Designing a minibinder for a Campylobacter oxidase family protein

The starting design is a 75-residue minibinder with four helices and a final strand. That strand lies between target strands, pairing with their backbones, while the second helix rests alongside. The target is a pyridoxamine 5'-phosphate oxidase family protein from Campylobacter jejuni, possibly just one domain of it.

Target sequence: MMDLKEIAQFLDDNAPAFLATLGTCGNPRVRPIQSPLLVGDKIYFCTANTKGLFKHIKNYNGIEFCSCAKDGTFLRLRANAVFEPNLEVKKMMFKKYPLRFLNQI

Starting design: QTYSFLELIKMISDEEVEEIEKLAGFALKSGDVSDEDRKIIEKVENGEKITLKEARRLVKLAKSYEVFKIKPKKN

Predicted structure:
């Protein structure tokens, strides 16, 4: 099983990752998202609080990331998204990993 | 009324200007911002003037980003 460091590396190497959430209607919803950022032993992502995926996660925080390499191998990461305000992580994402967010349902 | 980037520097804080510049690059690479936001960001990238309302919209967009920690689920 891949550890968080290996997961973060795979997602970075094979951007964009796709993030699945439970829509408020009960349907699965999917969109591309910037690769999550590894900081110490923790991995994070950002999204705008005006987007549908933010509302989905606040309502039910089960998520899954998926990314596919050029050779057809892929990673799926089942997770919970825990809201954790962190200005320093946000700044790191703005500077190092230009935040991509696709599709706010 | 429209403003060049240099004029905007004088009207808002240096930190807010920096966020607009970084957000513009991010938004173009991400490919999924609203059409309205994309048009404003493209103006900034091209050195075109924008209104103060448009600049404040981009600052608000940058400030709206929130952080989530990812906790992998165990089997």

Every structure and binding effect here is computed, not measured. Each candidate makes a few changes to the running best, which at first is the starting design.

Does the D32Y, Y65L candidate bind less or more avidly than the start? Less avidly, the prediction says. Binder loop residue D32 has no lasting contact, while strand residue Y65 lies against target C46, T47, A48, K90 and F94. Losing that broad ring may hurt, but the candidate has no reliable pose to check.

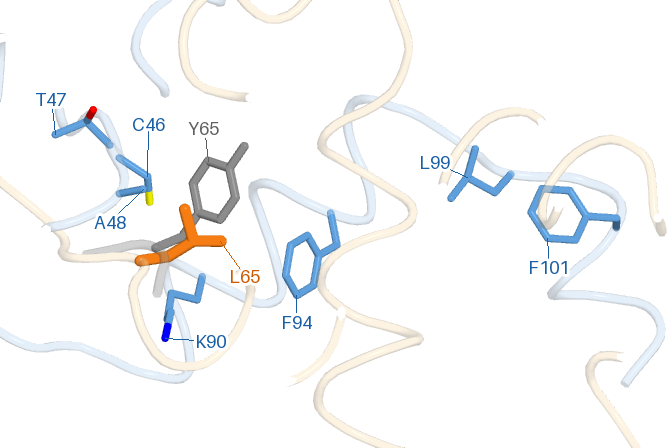
Y65L near target C46, A48 and F94, with the old side chain gray, the new one orange and target residues blue. Throughout, dashed lines are the polar contacts of just the one model drawn; only those that persist from model to model count as bonds in the text.

With L23F and I70V, is binding tightened or loosened? Tightened, by the look of the prediction, and this becomes the running best. In the second helix, F23 reaches target F94, which leucine did not steadily touch. In the strand, the smaller V70 keeps target I43, F45 and F65, trading P36 for Y44. The added aromatic contact plausibly helps, though either change could be responsible.

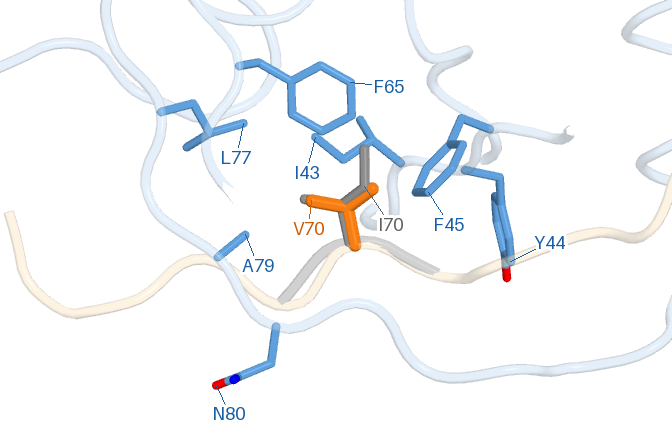
I70V among target I43, Y44, F45 and F65.

Do E21A and A62I make the association less stable? No, predicted stability is about the same, so neither is kept. Alanine at binder position 21 gives up target L99 and L102, while I62, in the fourth helix, keeps a backbone hydrogen bond to target K90. A new salt bridge from binder E19 to target K91 may offset the loss.

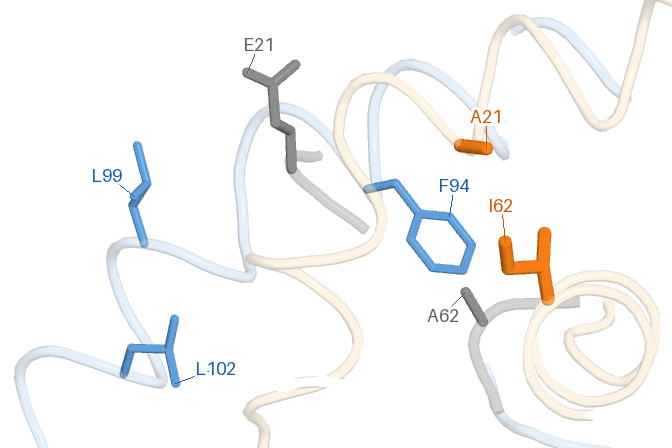
A62I and E21A with target F94, L99 and L102.

Is K69R with K71R worth pursuing? Not for binding, which is predicted to be essentially unchanged. Both strand positions stay positive and keep their backbone bonds to target V82 and N80. R69 preserves the salt bridge to target E84, though it sits near the like charge of target K42.

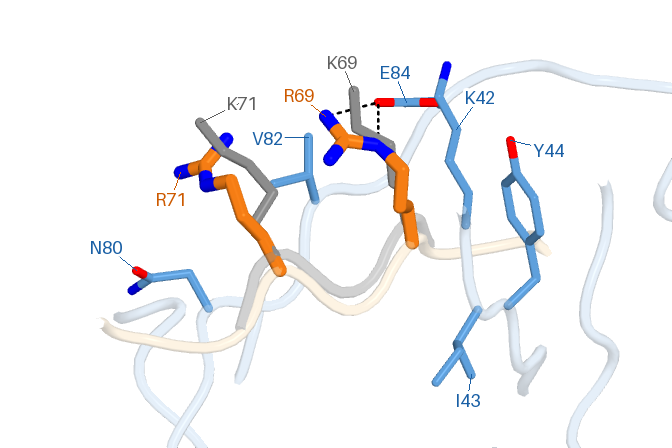
K69R and K71R beside target K42, N80, V82 and E84.

What is the expected outcome of G31Y with Y65L? Binding is likely impaired. Binder loop position 31 goes from grazing target P32 to touching P16, P32, I33 and Q34, while L65 loses target T47. Both candidates carrying Y65L fare worse, suggesting that leucine covers this patch less well, although it never appears alone.

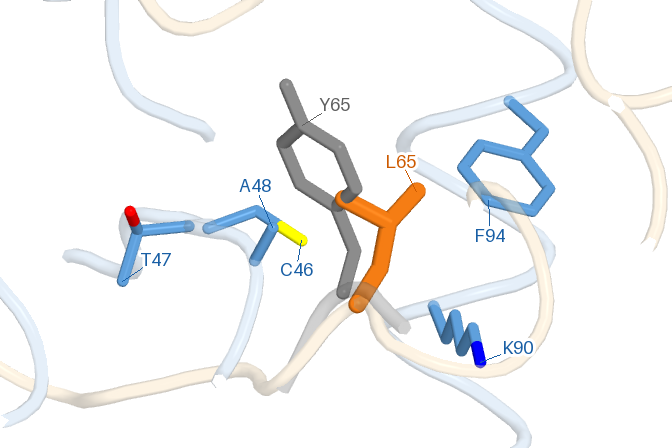
Y65L against target C46, T47, A48 and F94.

If E21L and F68Y were the only differences, would binding remain the same? No, it is predicted to increase, and both are carried forward. Binder L21 keeps target L102 but leaves L99, and Y68 occupies the same pocket as phenylalanine, among target F45, F54, I57, A81, V82 and F83. Leucine may suit its oily neighbor better than glutamate does, but the contacts barely explain the gain.

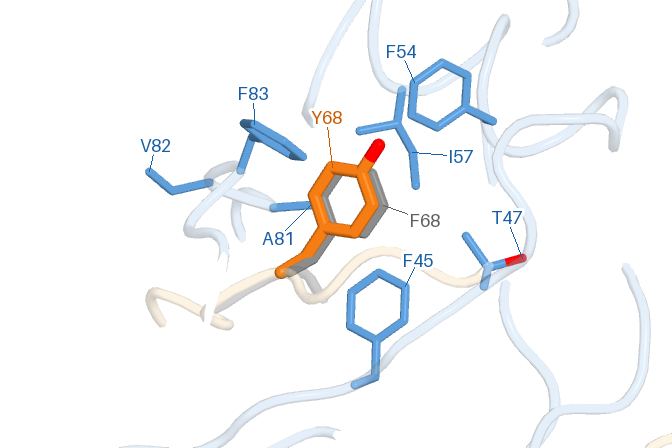
F68Y among target F45, F54, I57 and F83.

Does the G31H, Y65T candidate bind less or more avidly than the running best? Less avidly, as modelled. Binder H31 reaches target P16 and P32, but T65 loses target T47, A48 and F94, plus a hydrogen bond to K51. Threonine is probably too short to span the surface that tyrosine covers.

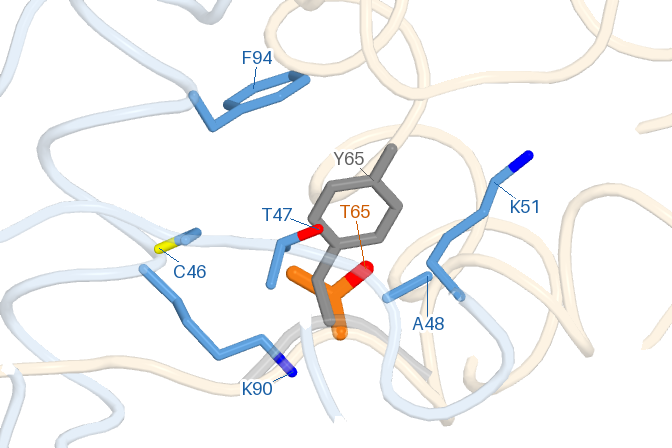
Y65T with target C46, A48, K51 and F94.

Do K69F and K73R tighten or loosen binding? They loosen it, in the prediction. Binder F69 still lies on target K42 and Y44 but cannot form the salt bridge to E84. Just past the strand, R73 adds a hydrogen bond to target Y60 while remaining near the positive R78. The lost charge pair seems the likelier cost.

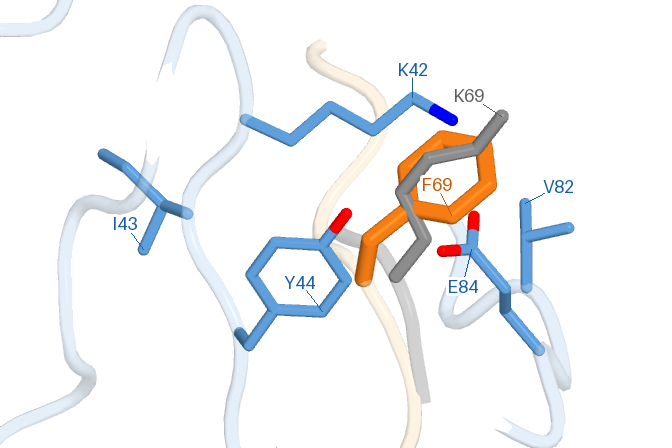
K69F beside target K42, Y44 and E84.

Do L28D, E45Q, G47N and E66Y together destabilize the association? Yes, it is predicted to become far less stable. Binder L28, E45 and G47 sit at or near target L99 and F101, and strand residue E66 hydrogen-bonds to target N49. With no dependable pose afterward, the damage cannot be traced to one change.

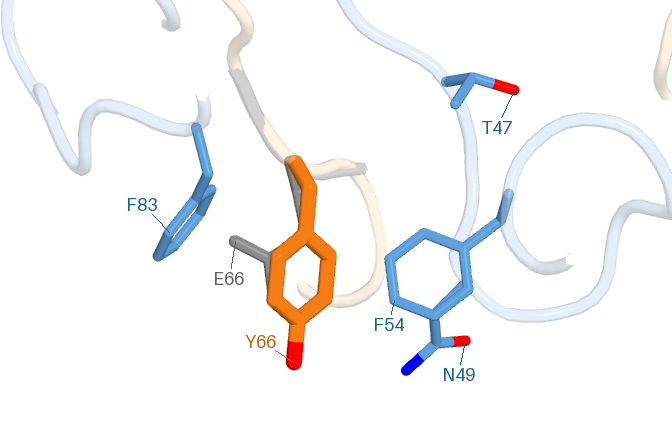
E66Y near target T47, N49, F54 and F83.

Is L28F with Y68D worth pursuing? No, its predicted binding is far worse, and its placement is uncertain. Binder L28 only brushes target L99, whereas Y68 fills the hydrophobic pocket around target F45 and F54. Aspartate would take away the ring and bury a charge, which is probably the main problem.

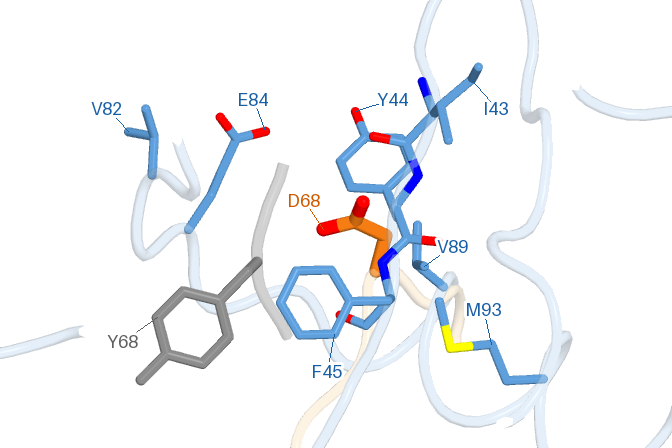
Y68D, laid onto the earlier design's pose, with target Y44, F45 and V82.

What should we expect from F26Y, Y68W, V70Y and K73N? Binding is likely to be severely impaired, and no trustworthy pose emerges. Beforehand, binder F26 touches target Q34, C46 and F94, Y68 and V70 flank target F45, and K73 lies along target R78. Enlarging three packed side chains at once may overcrowd the interface.

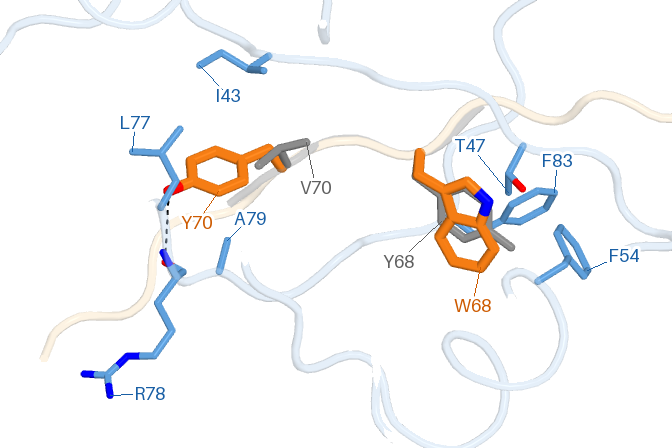
Y68W and V70Y near target I43, F54, L77 and F83.

Would binding stay the same with only E45M and K71Y? No, it is expected to decrease. In the third helix, M45 adds target F101 to its L99 contact, while binder F5 loses F101. Y71 keeps lysine's contacts with target N80 and V82. The extra hydrophobic bulk may merely displace existing packing.

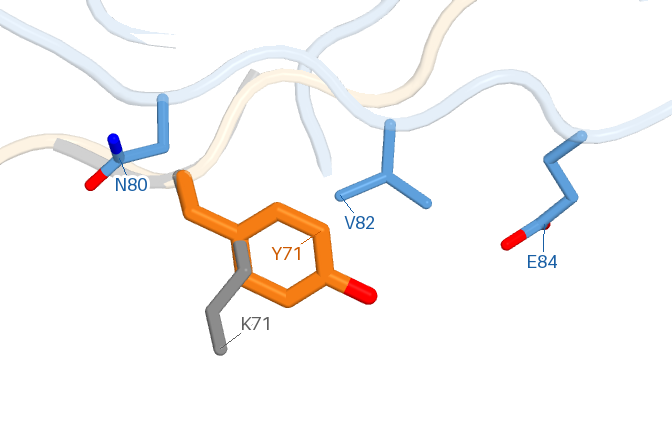
K71Y beside target N80, V82 and E84.

Is the S30N, K74Q candidate a less or more avid binder? Less avid, according to the prediction. N30, in the second helix, adds a hydrogen bond to target Q34, and binder position 74 has no steady contact either way. Binder F26 slips off target C46, but the contacts offer little further explanation.

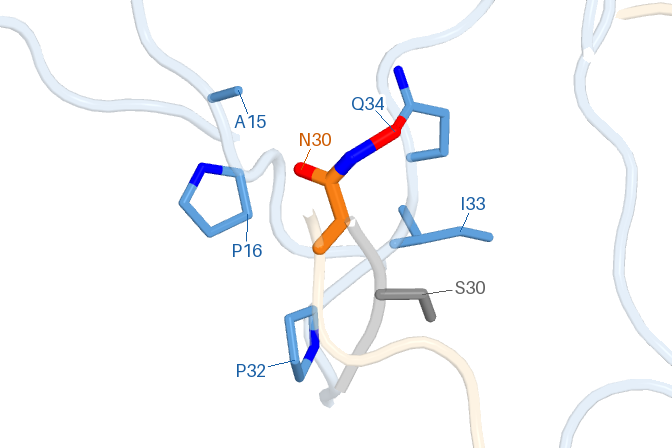
S30N near target P32, I33 and Q34.

With L21F, A24I, E66R and K69F, is binding tightened or loosened? Greatly loosened, the modelling suggests. Binder F21 shifts from target L102 to L99, which position 24 touches before and after. In the strand, R66 loses the hydrogen bond to target N49 and F69 loses the E84 salt bridge. K69F now features in two weaker candidates, again hinting that this charge matters.

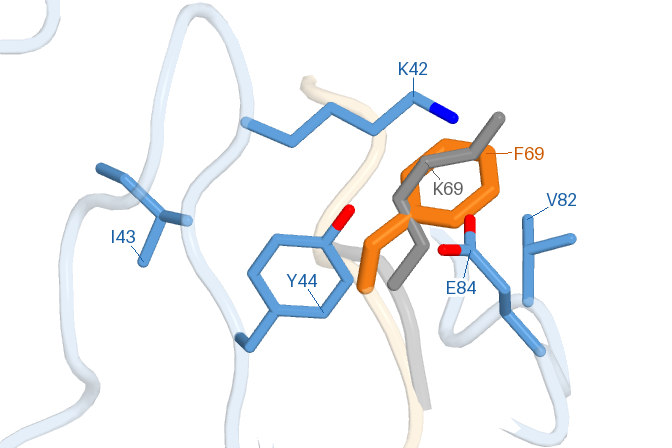
K69F with target K42, Y44, V82 and E84.

Do V33A and L61F make the association less stable? Yes, predicted stability falls. Binder loop position 33 loses its faint contact with target K51, and position 61, in the fourth helix, only skims target A48 with either side chain. Such marginal contacts explain little, so the effect may come through the binder's own packing.

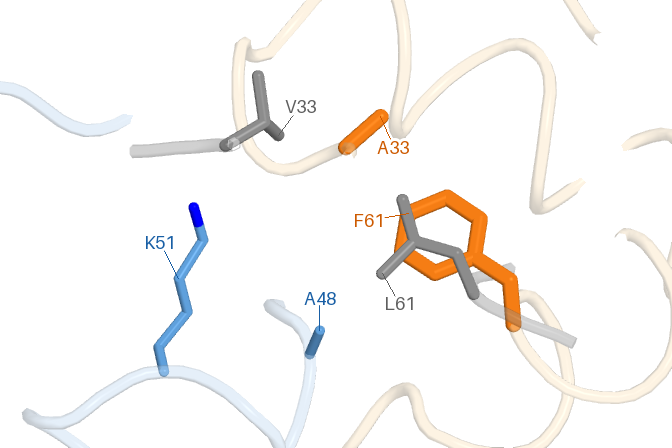
L61F and V33A near target A48 and K51.

Is A24L with E66F worth pursuing? No, it is predicted to bind worse. Binder L24 only grazes target F94, Y97 and L99, where alanine sits firmly against L99, and nearby L21 loses target L102. F66 gains target F54 but forfeits the N49 hydrogen bond. The larger residue at 24 may nudge the helix away.

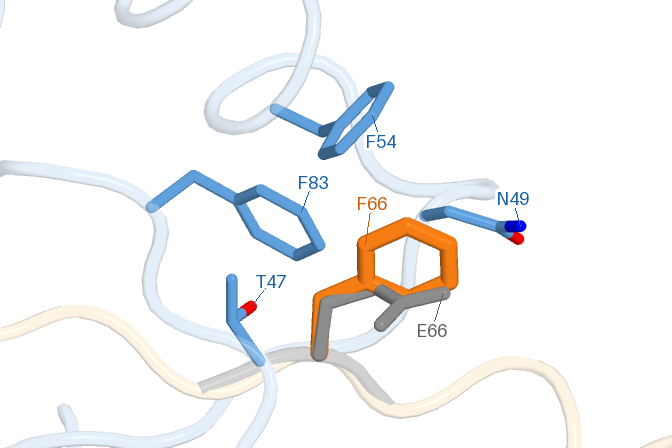
E66F beside target N49, F54 and F83.

What outcome is expected for K29M with K71E? Binding is likely impaired. Binder position 29, in the second helix, moves from target Y97 to Q34, and L21 again loses target L102. E71 keeps the contacts with target N80 and V82 despite its reversed charge, so a shifted helix is one possible cause.

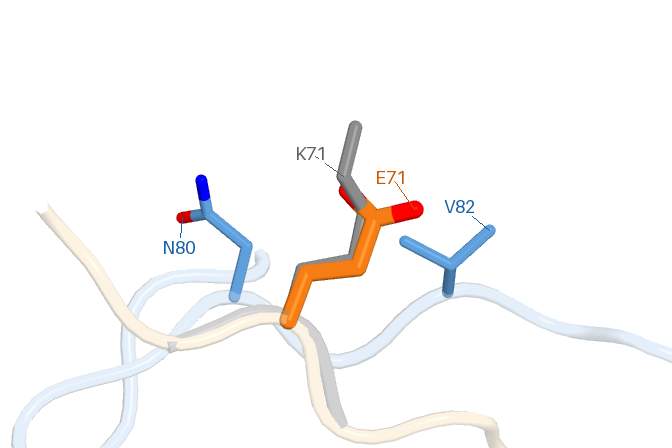
K71E next to target N80 and V82.

If K22D, E45D, S64Q and Y68F were the only differences, would binding remain the same? No, it is predicted to increase greatly, making this the running best. Binder K22 sits near the like-charged target K95, whereas D22 forms a salt bridge with it, as does binder E18. D45 keeps target L99, Q64 adds target T50 at the end of the fourth helix, and the restored F68 picks up target T47 in its pocket. Turning repulsion into attraction is an appealing explanation, though no change is isolated.

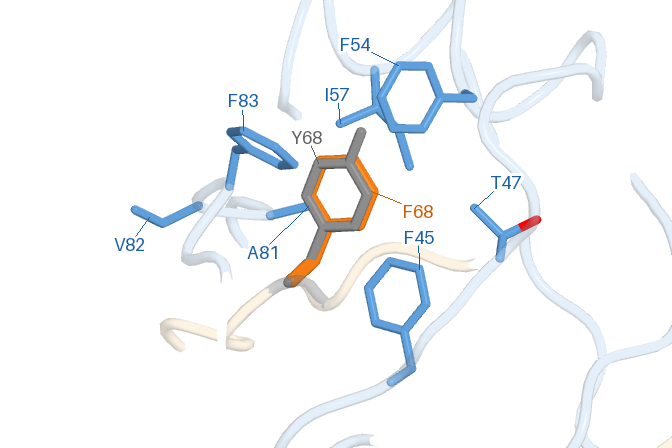
Y68F among target F45, T47, F54 and F83.

Does the D32E, V44M candidate bind less or more avidly? Far less avidly, in the prediction. Binder D32 forms a salt bridge with target K51, but the longer E32 retains only the backbone hydrogen bond. Position 44, in the third helix, stays at the fringe of target L99 and F101. The charge pair may need aspartate's shorter reach, though methionine could also disturb the binder's fold.

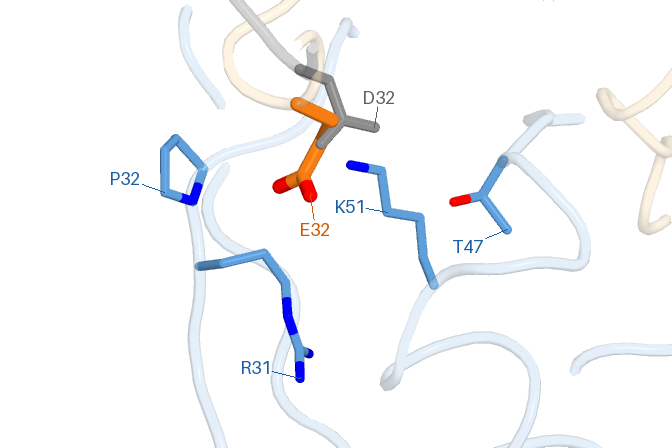
D32E near target R31, P32, T47 and K51.

The best design overall carries E21L, K22D, L23F, E45D, S64Q and I70V. It has a confidently modelled interface and is predicted to bind far better than the start.

Final design: QTYSFLELIKMISDEEVEEILDFAGFALKSGDVSDEDRKIIEKVDNGEKITLKEARRLVKLAKQYEVFKVKPKKN

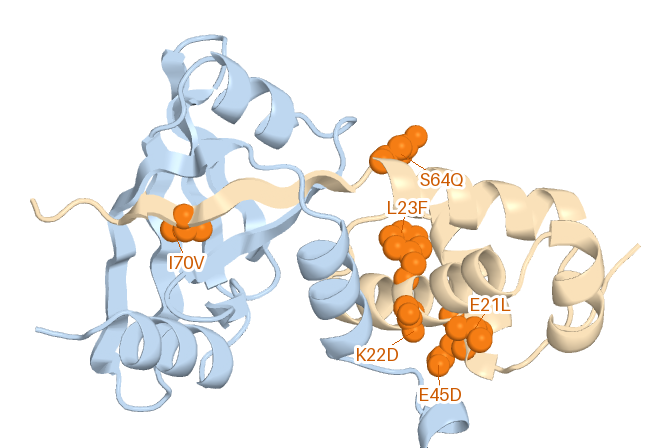
The final complex, with the target pale blue, the binder pale orange and side chains that differ from the start as orange spheres.

The predictions favor a binder whose residues 64 to 73 pair with the target's backbone. Along that stretch they favor tyrosine at 65 over target C46 to A48, phenylalanine or tyrosine at 68 in the pocket around target F45 and F54, a positive residue at 69 facing target E84, and a compact hydrophobic residue at 70. Glutamate at 66 fares better than its replacements, although its hydrogen bond is absent from the final model.

In the binder's second helix, they favor leucine at 21 against target L102, alanine at 24 against L99, and phenylalanines at 23 and 26 against F94. Aspartates at binder positions 22 and 32 complement target K95 and K51. Since changes always come in groups, these preferences are inferences. The predictions argue against shrinking 65, burying a charge at 68, removing the charge at 69, lengthening 32, or enlarging several packed side chains at once.